# Maturing an Antibody Fv Against a 3D Domain-Containing Protein from Bacillaceae

The target was a 3D domain-containing protein from Bacillaceae, and the binder was an antibody Fv.

Target sequence: MAKAKEEEKAREIAKAKEEEKAREIAKAKEEERAKEVSKNNIESAKRELTVVATAYTADPSENGTYGGRVLTAMGHDLTANPNMRIIAVDPKVIPLGSKVWVEGYGEAIAGDTGSAIKGNRIDVLMGSKSKAMNWGRQTVKVKIL

Starting design: VH: EVKLLESGPGLVAPSESLSITCTISGFSITNHDFSWIRQPPGKGLEWLGVIDKFDDTYFNSLFKSRLSITRDNSKSQVFLEMDSLQTDDTAMYYCAKQIKTRGMGYWGQGTSVTVSS VL: EIVMTQSPKFMSTSIGDRVNITCKATQNIGNLVTWYQQKPGQSPQALIFLASRRYTGVPARFTGSGSGTDFTLTINNVKSEDLADYFCLQDYDMPSTFGSGTKLEIK

Computed backbone of the complex, before any changes:
């Protein structure tokens, strides 16, 4: 009687450990699959551009003061989400809503515009003035996914 | 408090050049874009051009190569130059701060320019 | 260049009325329209951006609508302080262009 209960408890513990390992393996496989899908999307991009890329922030000192929030052209709340992967584009060159890959920035949504952001020019959103300053003004590749 | 103030010559003779200074206070202009707009008496608004934070400029083609826009960040100033003025260049001239996705959110009070002999 | 055709050119209205001012673009410009108010002797002030979003501090009686080529500024419950010229602006393509304006008078 006592030996049988001890063996049943050991099997339950072993099963729980095996289930946890299976979850960890499944999570790792899902992460690997997501990385591979991203890599394949970038490699299969149909359209590539070379652009001048600058950076901006959601900081009110850059965007002026309206007493309200900073929203993108598509309605993203940058005041609440200052680290969002968003770029400003010329909609005639890169349609709003496009998923893109930006060299040195990563995958992003073309969700914003600007009066000076026309032609082969983009503006990448950075979470701070120091990150925006470090980005500076550079020529990069953009792939429309 | 954001404030833009235009200062210009008031009266200009035909064929001469116009220079207008926009002085900005209330924020650092280093990371911001500025536009120039004019309004002829009793008429609508005409967009002249824009200077971005890297000194790149874009002009309305109707004004051809008559325009120059420059800036001096250390003085918090933006400058408009226009050559070969004629009487139909008579207008109120405004500078305005561009707002990334929202057009021109802050305007100066304007400065009146009359082109007359 | 994108032409913004604004109508009416002139409108006379009474306090409490509802007013519609329209702008039509010569091509699809998405929602990249800004509406301005210019009171007598003043510079323009922004009312509505991205076709339908009010700038902070703009009264709720001002609303914007439309997308693509047709845009409307609506003033509900007109007040005496709404005496002004009204302009639309497109910022889809350079040069940015304004509508010709609507002069609103209060009877």
């Amino acid at each position: 009687m006592a030996k049988a209960k001890e063996e049943e408890k050991a099997r339950e513990i072993a099963k729980a450990k095996e289930e946890e390992k299976a979850r960890e393996i499944a999570k790792a496989k899902e992460e690997e699959r997501a990385k591979e899908v991203s890599k394949n999307n970038i490699e299969s991009a149909k359209r590539e551009l070379t652009v001048v890329a600058t950076a901006y922030t959601a900081d009110p000192s850059e965007n002026g003061t309206y007493g309200g929030r900073v929203l993108t052209a598509m309605g993203h709340d940058l005041t609440a989400n200052p680290n969002m992967r968003i770029i400003a584009v010329d909609p005639k060159v890169i349609p709003l809503g496009s998923k893109v890959w930006v060299e040195g920035y990563g995958e992003a949504i073309a969700g914003d515009t600007g009066s000076a952001i026309k032609g082969n020019r983009i503006d990448v959103l950075m979470g701070s003035k120091s990150k925006a300053m470090n980005w500076g003004r550079q020529t990069v590749k953009v792939k429309i996914l | 408090e954001v404030k833009l103030l235009e200062s210009g010559p008031g009266l200009v003779a035909p064929s001469e050049s116009l220079s207008i200074t926009c002085t900005i206070s209330g924020f650092s202009i280093t990371n911001h874009d500025f536009s120039w707009i004019r309004q002829p008496p009793g008429k609508g608004l005409e967009w002249l051009g824009v200077i971005d934070k890297f000194d790149d400029t874009y002009f309305n083609s109707l004004f051809k190569s008559r325009l120059s826009i420059t800036r001096d960040n250390s003085k918090s100033q933006v400058f408009l130059e226009m050559d070969s003025l004629q009487t139909d260049d008579t207008a109120m001239y405004y500078c305005a701060k561009q707002i990334k996705t929202r057009g021109m959110g802050y305007w100066g009070q304007g400065t009146s320019v009359t082109v007359s002999s | 260049e994108i032409v913004m055709t604004q109508s009416p050119k002139f409108m006379s209205t009474s306090i409490g009325d509802r007013v519609n001012i329209t702008c039509k673009a010569t091509q699809n410009i998405g929602n990249l329209v800004t509406w301005y108010q210019q009171k007598p002797g003043q510079s323009p002030q922004a009312l509505i951006f991205l076709a339908s979003r009010r700038y902070t501090g703009v009264p709720a009686r001002f609303t914007g609508s439309g997308s693509g080529t047709d845009f409307t500024l609506t003033i509900n419950n007109v007040k005496s302080e709404d005496l002004a010229d009204y302009f639309c602006l497109q910022d889809y393509d350079m040069p940015s262009t304004f509508g010709s304006g609507t002069k609103l008078e209060i009877k």

Every structure and every effect on binding described here was computed, not measured. "Heavy" and "light" mark the antibody's chains, each numbered sequentially from its first residue.

## Heavy K100->R / T101->G

Both substitutions fell in CDR-H3. Heavy K100 lay against the target's Y56 and formed a salt bridge with its D123, while heavy T101 rested on the target's T113. The first mutant exchanged one positive side chain for another and removed the threonine side chain next to it.

The pair was predicted to be neutral, so the starting design remained the running best. Heavy R100 kept the salt bridge with D123, reached N63 and gained a backbone-to-backbone H-bond with E62. Heavy G101 retained only slight contact with T113, G114 and S115. A gain at 100 may have been offset by the lost side chain at 101, but the pair could not show this.

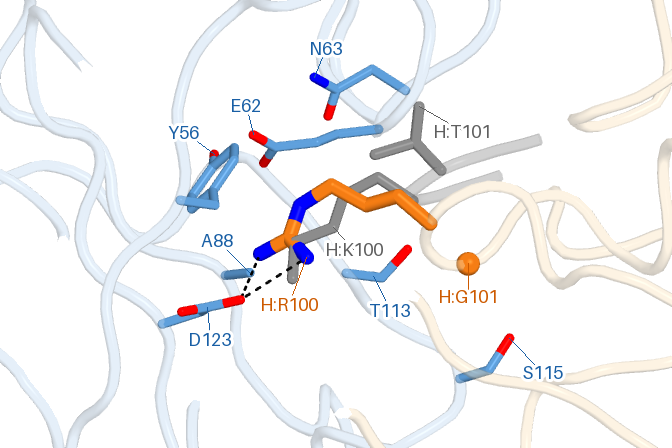
Heavy K100->R / T101->G, with the old side chains in gray, the new ones in orange and the target's Y56, E62, N63, T113, S115 and D123 among the residues in blue. Dashes in these pictures mark polar contacts in a single prediction; the text follows the consensus of the predictions, so the two can differ.

## Heavy K97->P

Heavy K97, at the start of CDR-H3, had no lasting contact with the target. This mutant put proline there.

It scored below the running best and was set aside. Heavy P97 made no lasting contact either, so the changes lay elsewhere: heavy H32 came away from S61, heavy F54 from R137, and heavy Q98 lost its H-bond to S115. New packing by heavy D52 on A116 and heavy Y106 on Y66 did not make up for this. Proline is rigid, and it may have disturbed the loop that positions its neighbors.

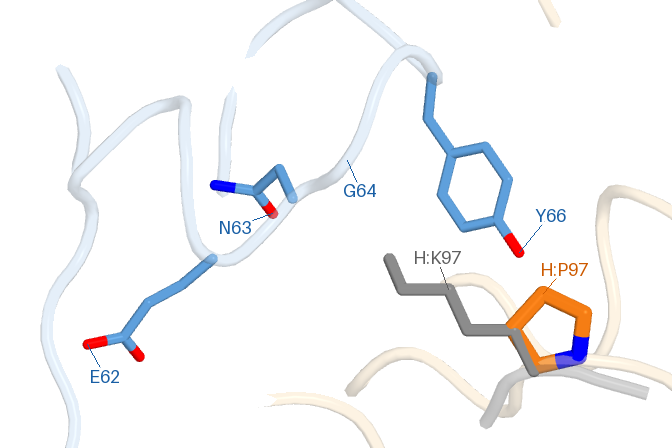
Heavy K97->P near the target's E62, N63, G64 and Y66.

## Heavy H32->Q / R102->M

Heavy H32, in CDR-H1, packed against the target's S61 and E62. Heavy R102, in CDR-H3, only grazed L71. The mutant replaced the histidine with glutamine and the arginine with uncharged methionine.

No real change was predicted, and neither substitution was carried forward. The side chain of heavy Q32 formed an H-bond to the backbone of S61, and heavy M102 settled on G64. Heavy T101 gained contact with A73, while light R53 lost its packing on L71. Contacts seem to have been traded rather than added.

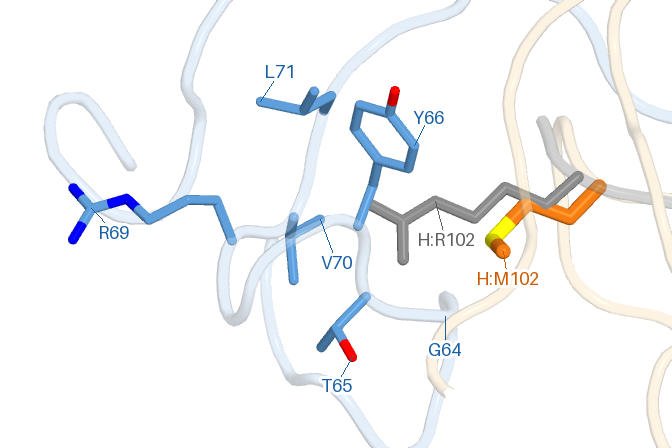
Heavy R102->M near the target's G64, T65, Y66 and L71.

## Heavy K97->N / R102->I / Light R53->S

This mutant returned to two CDR-H3 positions, where heavy K97 had no steady partner and heavy R102 had only a slight one. It also changed light R53 in CDR-L2, which packed on the target's L71 and H-bonded to the backbone of T72.

The modelled interface deteriorated, and the running best stood. Heavy N97 gained an H-bond to Y66 and heavy I102 packed on the same tyrosine, but light S53 kept only a trace of contact with L71. Serine is much shorter than arginine, so the lost reach in CDR-L2 may have mattered, though three substitutions together leave the cause open.

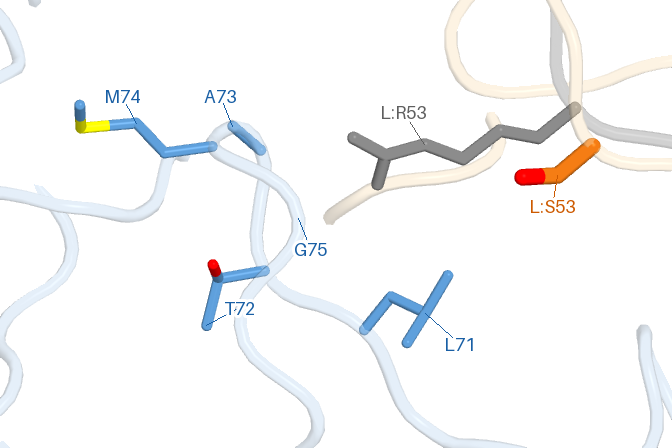
Light R53->S near the target's L71, T72 and A73.

## Heavy D33->F / I99->W

Heavy D33, in CDR-H1, had slight contact with the target's A116. Heavy I99, in CDR-H3, packed on N63. Both positions received large aromatic side chains.

The result was about level with the running best, which did not change. Heavy F33 now packed on A116, as did heavy Y58, and heavy W99 covered both N63 and G64. The contacts grew without a predicted benefit, and they do not explain why.

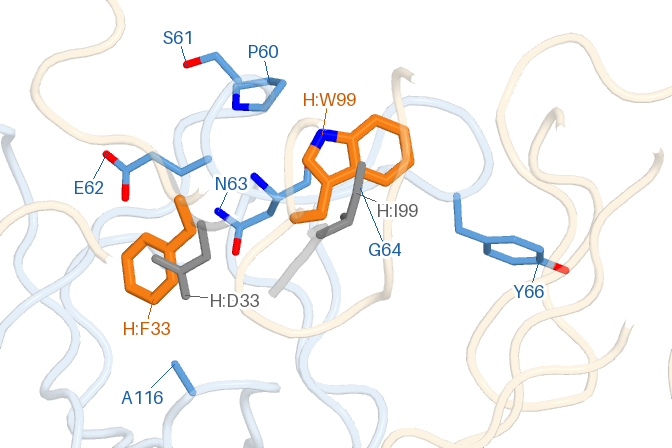
Heavy D33->F / I99->W near the target's N63, G64 and A116.

## Heavy K100->R

This mutant made the lysine-to-arginine change by itself. In the running best, heavy K100 still packed on Y56 and paired with D123.

It was expected to be a stronger binder and became the running best, so heavy R100 was carried forward. The arginine held the salt bridge with D123, packed on Y56, N63, D112 and T113, and formed H-bonds to N63 and to the backbone of T113. Its own backbone bonded to that of E62. Light R53 lost its contacts with L71 and T72. Arginine keeps the positive charge while offering a larger, more H-bond-rich group, which probably suited this acidic and polar patch. Since the same change had been neutral alongside T101->G, the glycine had probably carried a cost.

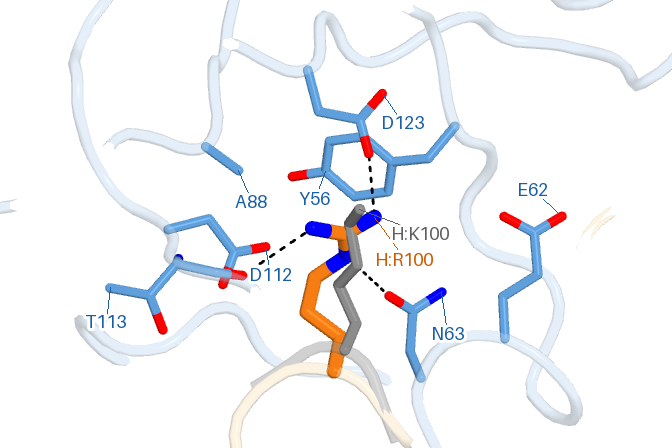
Heavy K100->R near the target's Y56, E62, N63, D112, T113 and D123.

## Heavy R102->M

With heavy R100 in place, heavy R102 was more engaged: its side chain H-bonded to the backbone of N63 and T65 and packed on G64 and T65. Methionine was now tried here alone.

The substitution was predicted to be neutral, and arginine stayed. Heavy M102 kept only a faint contact with G64. Light F49 moved onto G64 and T65, and the backbone of heavy G103 bonded to S115, while heavy Q98, R100 and T101 each lost some packing. The new contacts may have balanced the lost ones.

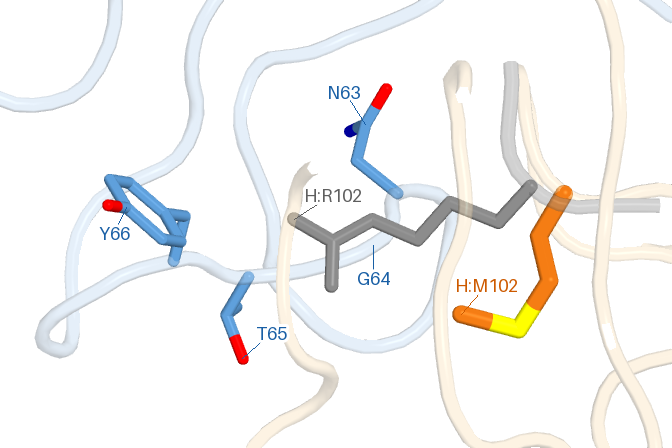
Heavy R102->M near the target's N63, G64, T65 and Y66.

## Heavy H32->N / R100->T / Light L32->Y

Three sites changed here. Heavy H32 packed on the target's S61 and E62, heavy R100 held D123 and its polar surroundings, and light L32, in CDR-L1, packed on T113.

The mutant scored far below the running best and was dropped. Its predicted placement on the target was too uncertain for any contacts to be read. Threonine is short and uncharged, so it could not have kept the salt bridge with D123. That is a likely contributor, but the other two substitutions cannot be excluded.

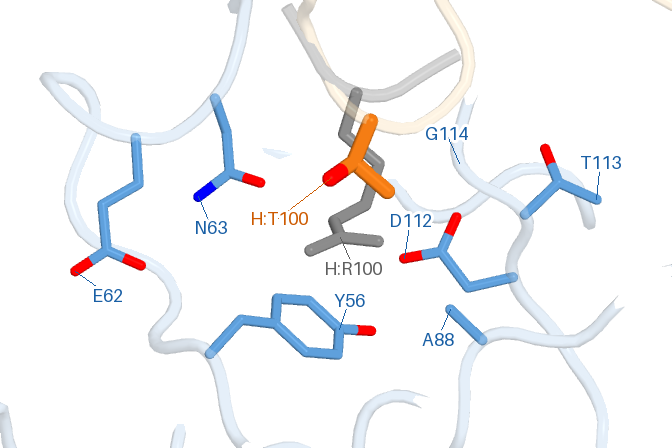
Heavy R100->T near the target's Y56, E62, N63, D112 and T113.

## Heavy F54->M / Y58->L

Both residues belonged to CDR-H2. Heavy F54 packed on the target's T54, G136 and R137, and heavy Y58 H-bonded to R121. Each was replaced by a non-aromatic, apolar side chain.

The modelled interface improved, and both substitutions entered the running best. Heavy M54 covered the same three target residues as the phenylalanine. Heavy L58 gave up the H-bond to R121 and packed on A116 and K118 instead. Apolar leucine may have suited the alanine, but the pair was never split, so the credit stays shared.

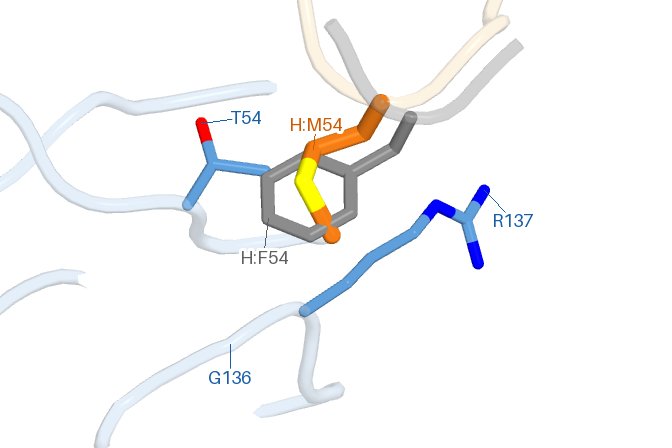
Heavy F54->M near the target's T54, G136 and R137.

## Heavy K53->T / D56->S / Light Y92->R

In CDR-H2, heavy K53 H-bonded to the backbone of A55 and formed a salt bridge with D123, while heavy D56 formed salt bridges with R121 and R137. Light Y92, in CDR-L3, packed on P91 and K92.

This mutant was predicted to be strongly deleterious, and none of it was kept. Heavy T53 had no lasting contact, heavy S56 kept only an H-bond to R137, and light R92 made slight contact with D90, P91, K92 and K118. The lost charge pairs in CDR-H2 are a plausible cause, although the light-chain change may have added to the damage.

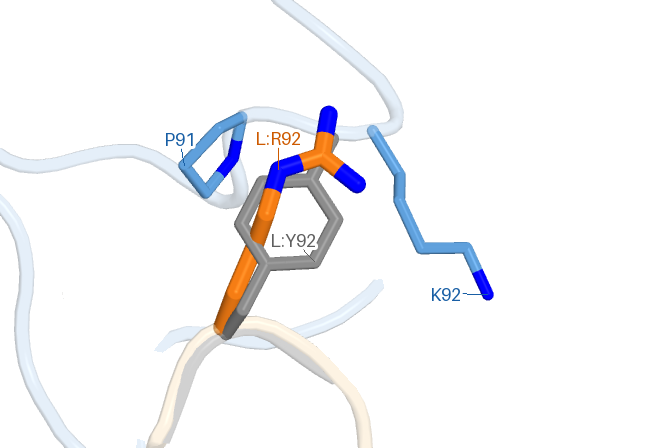
Light Y92->R near the target's P91 and K92.

## Heavy D56->L / Light R53->D

Heavy D56 again started with its salt bridges to R121 and R137. Light R53 now packed on the target's Y66. One substitution removed a negative charge, and the other reversed a positive one.

The mutant was expected to be a weaker binder, and the running best held. Heavy L56 still packed on both arginines, and light D53 still packed on Y66. Leucine cannot pair with arginine's charge, which may explain part of the loss, but the light-chain change was not tested separately.

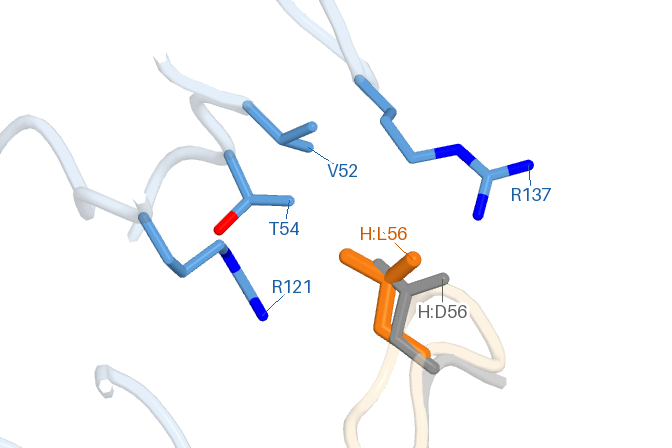
Heavy D56->L near the target's R121 and R137.

## Heavy T101->H / Light R53->W / Light Y92->Q

Heavy T101 packed on the target's A73, light R53 on Y66, and light Y92 on P91 and K92. All three were replaced at once.

The combination scored below the running best and was not adopted. Heavy H101 packed on T72, A73 and T113 and H-bonded to D112 and to the backbone of L71. Light W53 reached both Y66 and L71. Light Q92 lost its packing, leaving a backbone H-bond to K118. Losing the aromatic ring at 92 may have outweighed the other gains, though the set does not prove it.

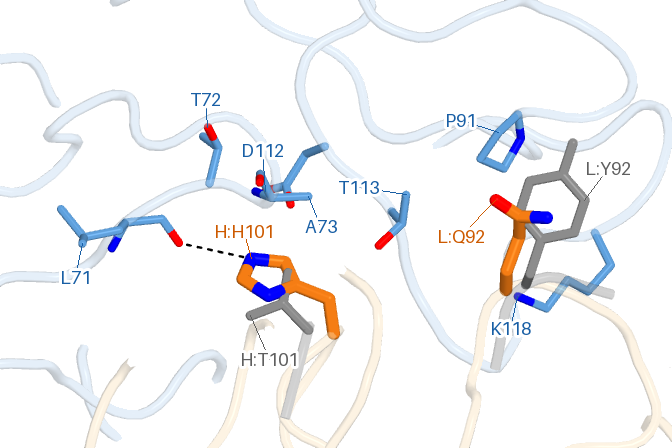
Heavy T101->H / light Y92->Q near the target's L71, T72, A73, P91, D112 and K118.

## Light L50->K

Light L50, in CDR-L2, packed on the target's A73. This mutant changed only that residue, from apolar leucine to charged lysine.

The substitution was predicted to be highly deleterious, and leucine stayed. Yet light K50 still packed on A73 and gained an H-bond to the backbone of T72, so the contacts alone do not explain the fall. Placing a charge where an apolar side chain had met alanine may have been costly.

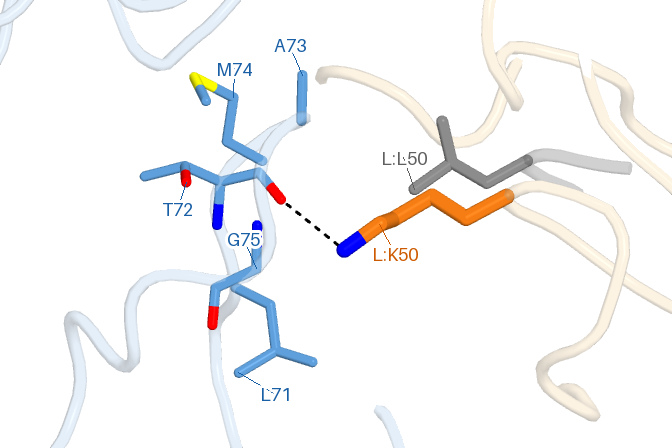
Light L50->K near the target's L71, T72 and A73.

## Heavy I99->L / Light G30->L / Light M94->I

Heavy I99 packed on the target's N63. Light G30, in CDR-L1, had no steady contact, and light M94, in CDR-L3, packed on K118. The substitutions at 99 and 94 exchanged one apolar side chain for another, while the one at 30 added a side chain where there had been none.

The mutant scored above the running best and replaced it, with all three changes carried forward. Heavy L99 stayed on N63, light L30 packed on P91, and light I94 only brushed K118. Light Y92 gave up P91 but gained a backbone H-bond to K92. The new apolar contact with P91 may have helped, but the three effects were not separated.

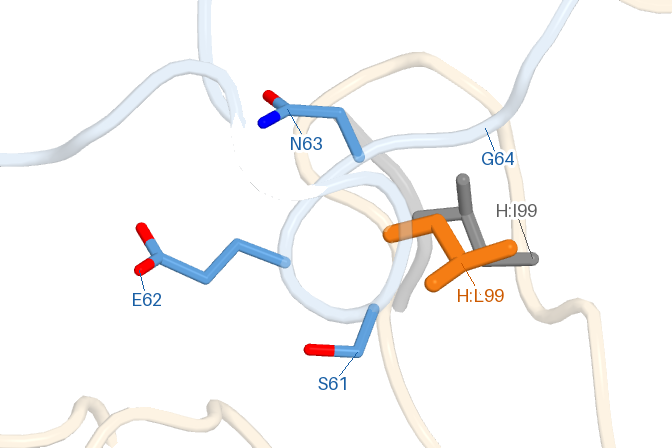
Heavy I99->L near the target's S61, E62, N63 and G64.

## The best design overall

The last running best was the best design overall, and was predicted to be a far stronger binder than the starting design. It combined heavy F54->M, Y58->L, I99->L and K100->R with light G30->L and M94->I.

Final design: VH: EVKLLESGPGLVAPSESLSITCTISGFSITNHDFSWIRQPPGKGLEWLGVIDKMDDTLFNSLFKSRLSITRDNSKSQVFLEMDSLQTDDTAMYYCAKQLRTRGMGYWGQGTSVTVSS VL: EIVMTQSPKFMSTSIGDRVNITCKATQNILNLVTWYQQKPGQSPQALIFLASRRYTGVPARFTGSGSGTDFTLTINNVKSEDLADYFCLQDYDIPSTFGSGTKLEIK

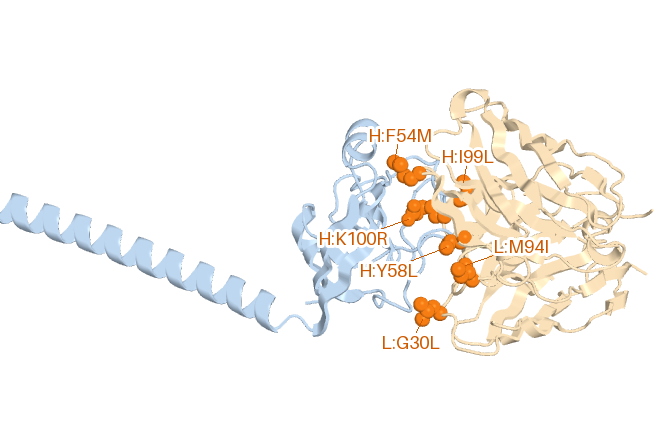
The whole final complex, with the target in pale blue, the binder in pale orange and the changed side chains as orange spheres.

## What this target wants from a binder

The predictions favored a positive side chain at heavy 100, facing the target's D123, and arginine over lysine. This was the clearest lesson, because the substitution was tested alone. Threonine there appeared only in a mutant that fell sharply with two other changes.

CDR-H2 favored charge pairs: lysine at heavy 53 for D123, and aspartate at heavy 56 for R121 and R137. Mutants that lost these charges did worse, though always with other changes present. Nearby, methionine at heavy 54 and leucine at heavy 58 were favored as a pair.

In CDR-H3, position 99 accepted isoleucine, leucine or tryptophan against N63, but added bulk brought no clear gain. Heavy 102 tolerated methionine. Proline at heavy 97 was best avoided, and threonine at heavy 101 remained the safer choice over glycine or histidine.

On the light chain, position 50 favored leucine beside A73 and clearly disfavored lysine. Arginine at 53 and tyrosine at 92 were best kept, since every mutant that replaced either scored worse, although never through that change alone. Leucine at 30, against P91, and isoleucine at 94 were favored only as part of a winning trio.

Overall, the predictions favored matching the target's charged residues with opposite charges, keeping apolar side chains beside A73, A116 and P91, and not treating extra contacts as proof of a better binder.